# An antibody Fv against a bacterial SMI1/KNR4 family protein

Target sequence: MLGGFNPIKYGDLPIEKLYCDLVESFGELRNMVPFAYDDGGDSFLLSLKSDDSLGKVFIFLMDDKEIELVSDLFSEFIKELFS

Starting Fv: VH: QVQLPESGPRLVKPSETLSLTCSVSGESIRRRFVRYTWIRQHPGKGLEWIGNIRNDGKTKYSPSLKTRLTISIDTSKNQFYLRLNSATAADTAVYYCARSVPFIVLPPFPLPKSVVWGQGTTVTVSS VL: DIVMTQSPLSLPVTPGEPASISCRSSQSLVNIFGANMLDWYLQKPGQSPQLLIYLASIRASGVPDRFSGSGSGTYFTLKISRVEAEDVGVYYCMQALQSPKTFGQGTKVEIK

Folding the sequences together gives this model.
């Protein structure tokens, strides 16, 4: 498990409740996994949803509270990051 | 390897505009996901974040400097810039530019965080 | 703005001894996904700052394992298990949670 990330560990801890509350408030975050960060404080997400977004990479823009499509495939994201 | 030499006038008169250039070598400033940042260090004091710019031109500015501050990109010259209007003695500092890319924390494909800094340039605001 | 407070501000050490630096933030540095957005930097004399630790506890590339970071929320610690002469300089914590990014005042580590 990555340091500071505990989305799959469940219990009565306030962090787990905060995550669940945010998922309810931002339904788009359900079944999306943070895997990378940028210096602007935004988070890159991989979709595990059972819909057209499966396997796509998104960015959660903290300032705007928005999710944007970044890449249609994780491999494309990686290729662009190293290009 | 990415390098970020800073350049610009070392002496700026009060009320004039402080203008600095960061030249980016070793990568295209159009490269996706890159952020370019200005940071300064006052004599005998710590570090102060000024602001940054994404490859697409979007900026974030320190609230204390926002009204005087412009950060911009010139993709044809592979450079980004700091403009700080109405300079005062309080703006005397060593100015650094920095570059960062996203870092990956997913165990199968980790990418460590990396921040590249320029070597810094001293700007004095004085009559 | 998130205020970052370091302690101590001056830390004379003898080579081979451990050193510990603390950093406290005015609010939690835990982001919405549970990560502690706290970096440590070292500025060696005459050099630009260099990243040592990110996400509170992960060493940057090339950083010796004598450096370790720990803590969560509002209180963080950088430890050097055995100080070496090359470790002198000013250490800064920085919150990477939100703009404006803010630094602690710095801790000057020097050989006594």
């Amino acid at each position: 498990m990555l340091g500071g990330f505990n989305p799959i560990k469940y219990g009565d801890l306030p962090i787990e409740k905060l995550y669940c509350d945010l998922v309810e408030s931002f339904g788009e975050l359900r079944n999306m996994v943070p895997f990378a960060y940028d210096d602007g404080g935004d988070s890159f997400l991989l979709s595990l949803k059972s819909d057209d977004s499966l396997g796509k990479v998104f960015i959660f823009l903290m300032d705007d509270k928005e999710i944007e499509l970044v890449s249609d495939l994780f491999s494309e994201f990686i290729k662009e990051l190293f290009s | 390897q990415v390098q970020l030499p800073e350049s610009g006038p070392r002496l700026v008169k009060p009320s004039e505009t402080l203008s600095l250039t960061c030249s980016v070598s070793g990568e295209s400033i159009r490269r996706r996901f890159v952020r370019y940042t200005w940071i300064r260090q006052h004599p005998g004091k710590g570090l102060e974040w000024i602001g940054n710019i994404r490859n697409d031109g979007k900026t974030k500015y320190s609230p204390s400097l926002k009204t005087r501050l412009t950060i911009s990109i010139d993709t044809s010259k592979n450079q980004f810039y700091l403009r700080l209007n109405s300079a005062t003695a309080a703006d005397t500092a060593v100015y650094y530019c920095a570059r960062s890319v996203p870092f990956i924390v997913l165990p199968p494909f980790p990418l460590p965080k990396s921040v590249v800094w320029g070597q810094g340039t001293t700007v004095t605001v004085s009559s | 703005d998130i205020v970052m407070t370091q302690s101590p501000l001056s830390l004379p050490v003898t080579p081979g001894e451990p050193a510990s630096i603390s950093c406290r933030s005015s609010q939690s540095l835990v982001n919405i996904f549970g990560a502690n957005m706290l970096d440590w930097y070292l500025q060696k004399p005459g050099q630009s700052p260099q990243l040592l630790i990110y996400l509170a506890s992960i060493r940057a590339s090339g950083v010796p394992d004598r450096f370790s970071g720990s803590g969560s929320g509002t209180y963080f610690t950088l430890k050097i298990s055995r100080v070496e002469a090359e470790d002198v300089g000013v250490y800064y914590c920085m919150q990477a949670l939100q703009s404006p990014k803010t630094f602690g005042q710095g801790t000057k580590v020097e050989i006594k």

The site on this SMI1/KNR4 family protein had a hydrophobic face and an acidic stretch. VH Phe33 and CDR-H3 covered the former, including Phe44, Phe77 and Leu81, and CDR-H3 made backbone hydrogen bonds with Phe35 and Tyr37. VH Arg35 and VH Lys60 paired with aspartates, while CDR-L1 lay against Leu22, Pro34 and Phe60.

Numbering is sequential along each chain, and residues without a VH or VL label belong to the target. All structures and changes in binding were computed, not measured.

## 1. VH P102Q, VH L106Y and VL A35V

This variant was predicted to perform worse than the starting design. VH Gln102 traded proline's packing on Asp38, Phe44 and Leu81 for contact with Asp39. VH Tyr106 reached Ile15, and VL Val35 made no steady contact. The pose shifted and VH Phe103 lost its backbone bond to Tyr37, probably outweighing the gains.

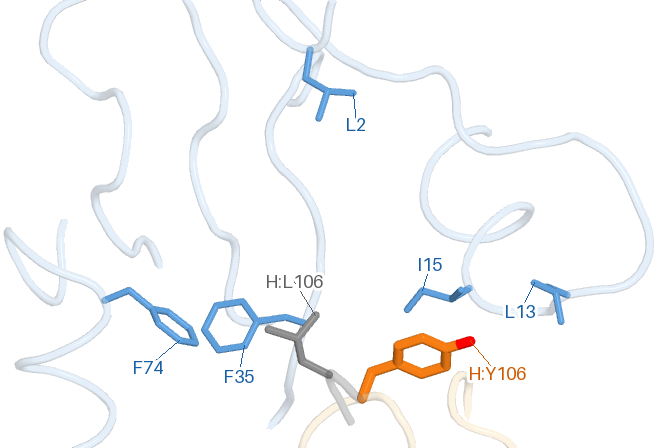
VH L106Y near Ile15 and Phe35, with the old side chain gray, the new one orange and target residues blue. Throughout, dashed lines are the polar contacts of just the one model drawn; the text follows the consensus of the predictions, so the two can differ.

## 2. VH P102G and VL F33L

In the model, these substitutions appeared to compromise binding. Glycine, lacking proline's ring and rigidity, only grazed Phe44 and Leu81. VL Leu33 kept Pro34 and exchanged Ser43 and Leu45 for Tyr37. Both replacements of VH Pro102 had given up its hydrophobic packing, a plausible shared cause.

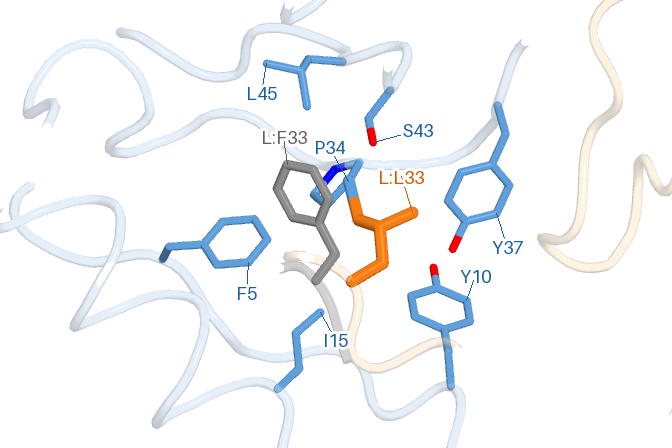
VL F33L beside Pro34, Tyr37, Ser43 and Leu45.

## 3. VH T37K and VH K113I

This pair left predicted affinity essentially unchanged and was not kept. VH Lys37 formed a salt bridge with Asp39, which VH position 113 scarcely reached as either residue. Removing one lysine near that aspartate while adding another may have evened out.

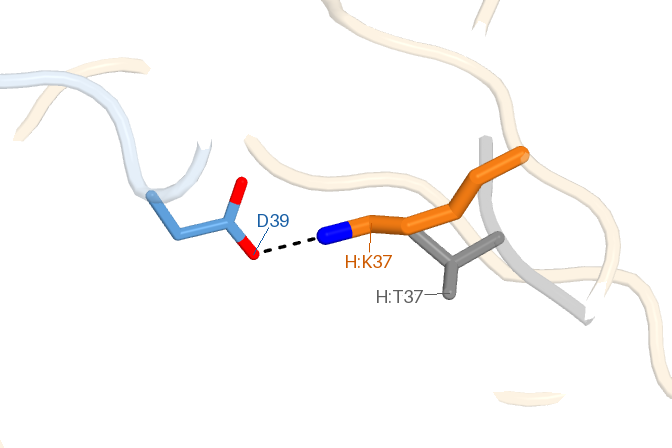
VH T37K next to Asp39.

## 4. VH L106F and VH L111K

Affinity was estimated to be higher, and this became the working design. VH Phe106 retained Phe35 and added Phe74. VH Lys111 still lay against Leu81 and Phe82, presumably through its aliphatic stem, and VH Ile104 picked up Phe82. Broader hydrophobic coverage may explain the gain, though neither substitution was tested alone.

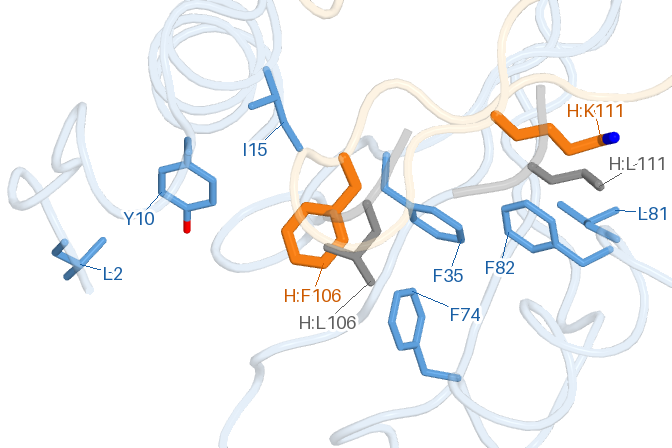
VH L106F and VH L111K among Phe35, Phe74, Leu81 and Phe82.

## 5. VH R35L and VL F33P

The variant was predicted to perform on par with the working design, which stayed in place. VH Leu35 replaced salt bridges to Asp38 and Asp42 with packing on Asp38 and Asp39. VL Pro33 kept Pro34 and gained Tyr37 but released Leu29, Ser43 and Leu45. The contacts did not explain why such losses were tolerated.

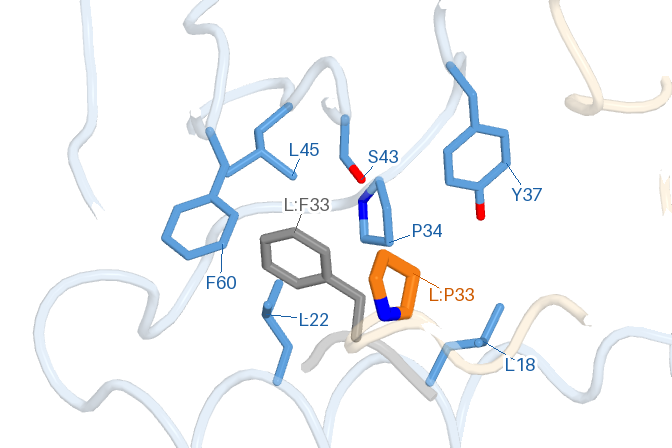
VL F33P near Pro34, Tyr37, Ser43 and Leu45.

## 6. VH F33Y, VH I104V and VH P107Y

Together these appeared to weaken modelled binding. VH Tyr33 preserved the packing on Phe44, Val70 and Phe77 and hydrogen-bonded to the Val70 backbone, while VH Tyr107 reached Phe74. The shorter VH Val104 held Ala36 but lost Leu81 and Phe82, the most visible cost.

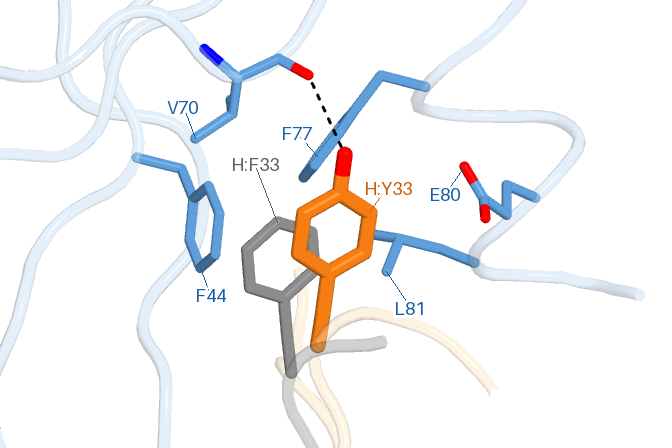
VH F33Y against Phe44, Val70 and Phe77.

## 7. VL F33L and VL Q98M

These substitutions lowered predicted affinity. VL Leu33 exchanged Leu29 and Leu45 for Leu22 and Tyr37, and VL position 98 remained at the fringe of Asp63. Leucine had now featured in two setbacks, but proline's tolerance at VL position 33 argued against simply blaming the missing aromatic ring.

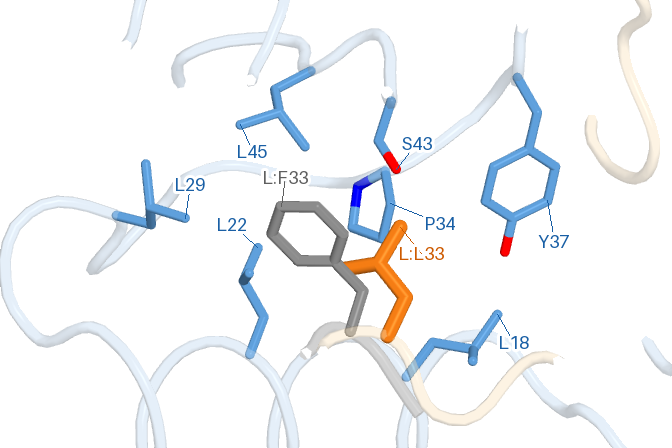
VL F33L among Leu22, Leu29, Pro34, Tyr37 and Leu45.

## 8. VH F33N and VL N31M

Estimated affinity fell below that of the working design. VH Asn33 kept only Phe44, losing Val70 and Phe77; a small amide probably suited that greasy patch poorly. VL Met31 gained packing on Tyr37, but CDR-H3 lost contacts with Phe35 and Phe74.

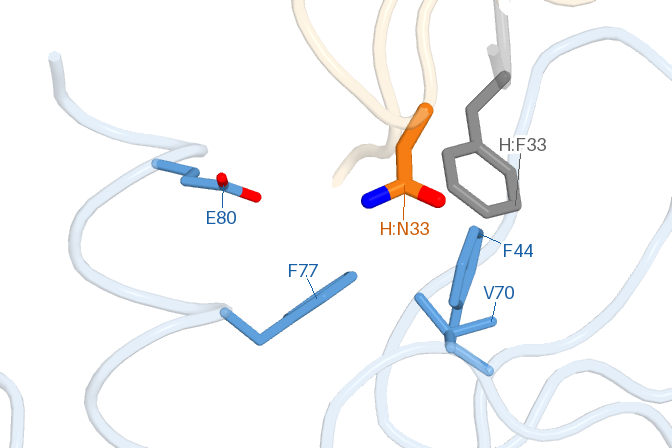
VH F33N facing Phe44, Val70 and Phe77.

## 9. VH V105P, VH P110Q and VL I58K

This variant was predicted to outperform the working design and replaced it. VH Pro105 stayed on Tyr37 but lost valine's packing and backbone bond with Phe35. VH Gln110 only brushed Phe82, and VL Lys58 made no steady contact. Although VH Lys60 gained a salt bridge to Asp42, the contacts hardly explained the improvement. Proline may have stiffened the loop, or the added lysine may have suited an acidic target.

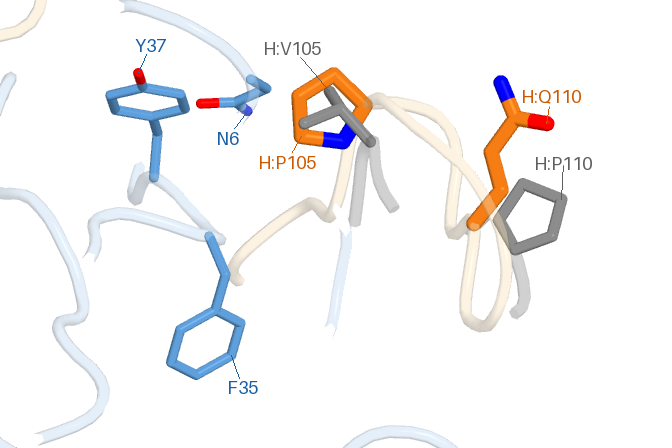
VH V105P and VH P110Q with Asn6, Phe35 and Tyr37, the old binder superposed on the new pose.

## 10. VH I104L and VL G34S

The computation suggested that this pair compromised binding. VH Leu104 added Phe35 and Ala36 to isoleucine's contact with Leu81, while VL Ser34 remained peripheral. VH Phe109 came off Phe74, so the local gain may have disturbed the rest of the loop.

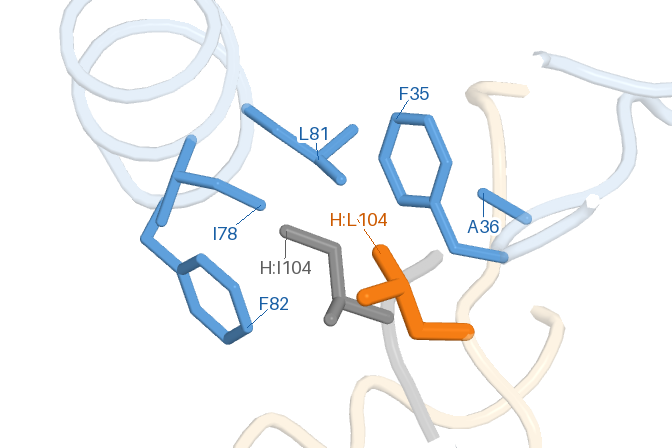
VH I104L beside Phe35, Ala36 and Leu81.

## 11. VH F33Y and VH F103M

Predicted affinity weakened. VH Tyr33 kept phenylalanine's partners, adding Glu80 and the hydrogen bond to Val70. VH Met103 retained both backbone bonding and packing with Tyr37. The contacts gave no clear cause, though partly burying a hydroxyl or losing an aromatic partner for Tyr37 could have been costly.

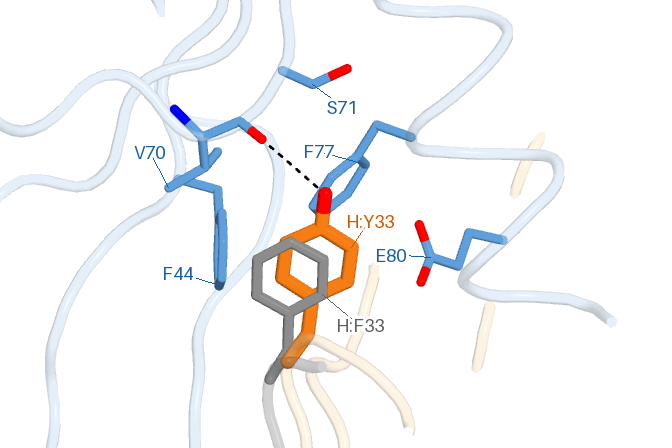
VH F33Y near Phe44, Val70, Phe77 and Glu80.

## 12. VH R32N, VH I104L and VL K101Y

Affinity was estimated to be lower than the working design's. VH Asn32 reduced the Glu80 salt bridge to a hydrogen bond and lost the Val70 backbone. VH Leu104 again added Phe35 and Ala36, and VL Tyr101 gained a hydrogen bond to the Gly40 backbone, but VH Phe33 left Phe44. Removing two positive charges from this acidic site probably hurt.

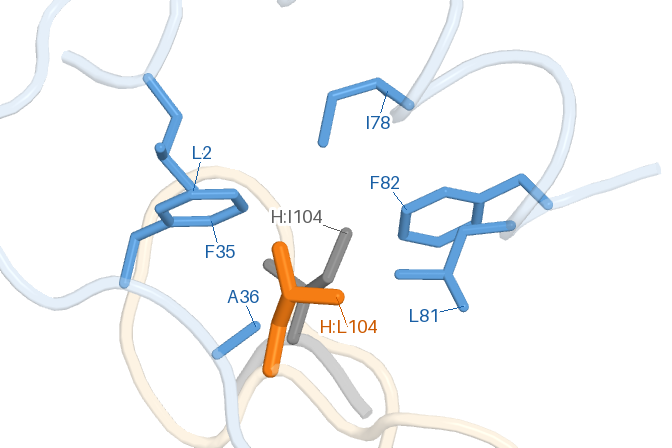
VH I104L among Phe35, Ala36, Leu81 and Phe82.

## 13. VH F103S and VL I32Y

This variant fared worse than the working design in the prediction. VH Ser103 kept the backbone bond to Tyr37 but no longer packed against it. VL Tyr32 added Phe26 and Lys65 to isoleucine's contacts, to no net benefit. Both replacements of VH Phe103 had removed an aromatic ring, suggesting that it mattered.

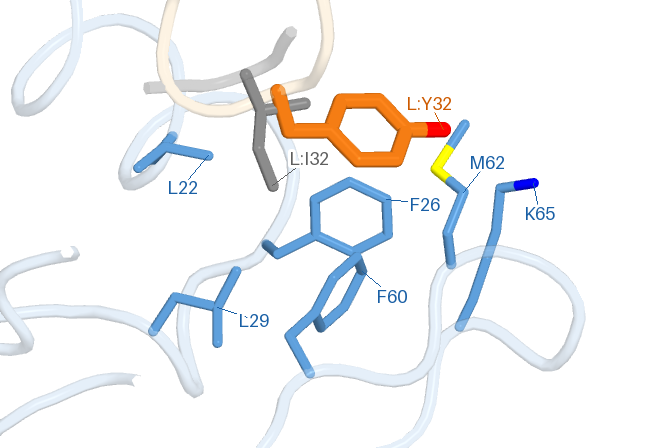
VL I32Y with Leu22, Phe26, Phe60, Met62 and Lys65.

## 14. VH I104P and VL G34W

These substitutions appeared to impair computed binding. VH Pro104 added Ala36 and Phe82, but VH Lys111 lost Leu81, and VL Trp34 found no steady partner. Valine, leucine and proline had all accompanied setbacks at VH position 104, hinting that isoleucine's shape fitted best. Losing the flexibility of VL Gly34 could also have contributed.

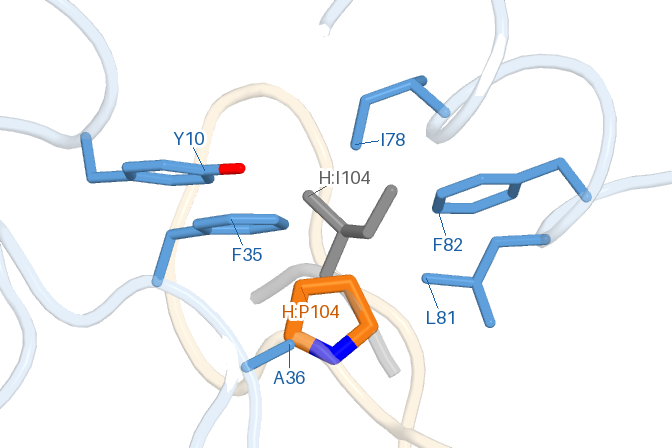
VH I104P near Ala36, Leu81 and Phe82.

## 15. VH R54L and VL M37F

This pair improved predicted affinity and was carried forward. VL Phe37 packed against Tyr37 and Gly41, where methionine had merely grazed Tyr37. VH Leu54 gave up a salt bridge to Glu68 and made no steady contact, while VH Lys60 switched from Asp42 to Asp64. The new aromatic packing was the likelier benefit, though it was not isolated.

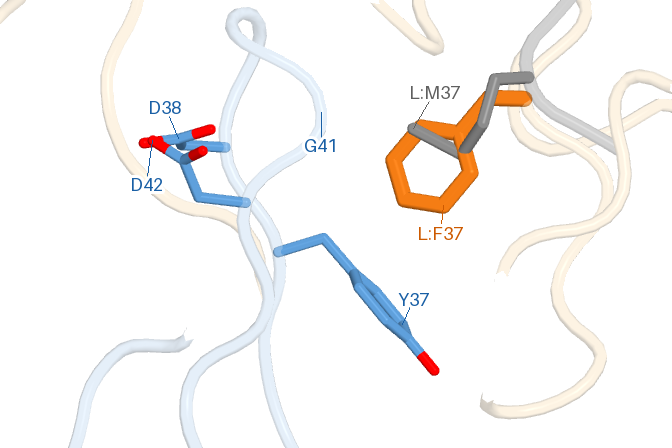
VL M37F beside Tyr37 and Gly41.

## What the predictions favored

Design 15 was the best overall, predicted to bind far better than the start, with a confidently modelled interface. It carried VH R54L, V105P, L106F, P110Q and L111K, plus VL M37F and I58K.

Final Fv: VH: QVQLPESGPRLVKPSETLSLTCSVSGESIRRRFVRYTWIRQHPGKGLEWIGNILNDGKTKYSPSLKTRLTISIDTSKNQFYLRLNSATAADTAVYYCARSVPFIPFPPFQKPKSVVWGQGTTVTVSS VL: DIVMTQSPLSLPVTPGEPASISCRSSQSLVNIFGANFLDWYLQKPGQSPQLLIYLASKRASGVPDRFSGSGSGTYFTLKISRVEAEDVGVYYCMQALQSPKTFGQGTKVEIK

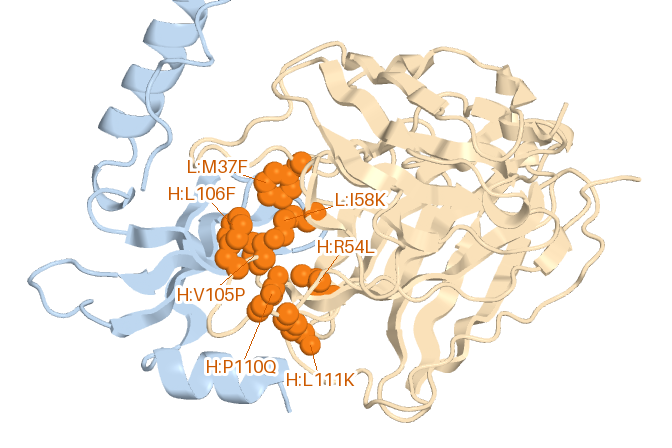
The final complex, with the target pale blue, the binder pale orange and side chains that differ from the start as orange spheres.

The predictions favored well-fitted nonpolar side chains on the hydrophobic face: VH Phe33 on Phe44, Val70 and Phe77, VH Pro102 and VH Ile104 on Leu81, and VH Phe109 on Phe74 and Ile78. Tyr37 was best served by a backbone bond from VH Phe103 and packing from that ring, VH Pro105 and VL Phe37.

Positive residues met the acidic ones: VH Arg32 at Glu80, VH Arg35 at Asp38 and Asp42, VH Lys60 at Asp64, and VH Lys113 and VL Lys101 at Asp39. Not every bridge was needed, since designs tolerated losing VH Arg35 or VH Arg54.

Because substitutions always came in groups, the cautions remain inferences. The predictions argued against polar groups at VH position 33, replacing VH Pro102, VH Phe103, VH Ile104 or VL Gly34, and leucine at VL position 33. Extra contacts alone were a poor guide to predicted affinity.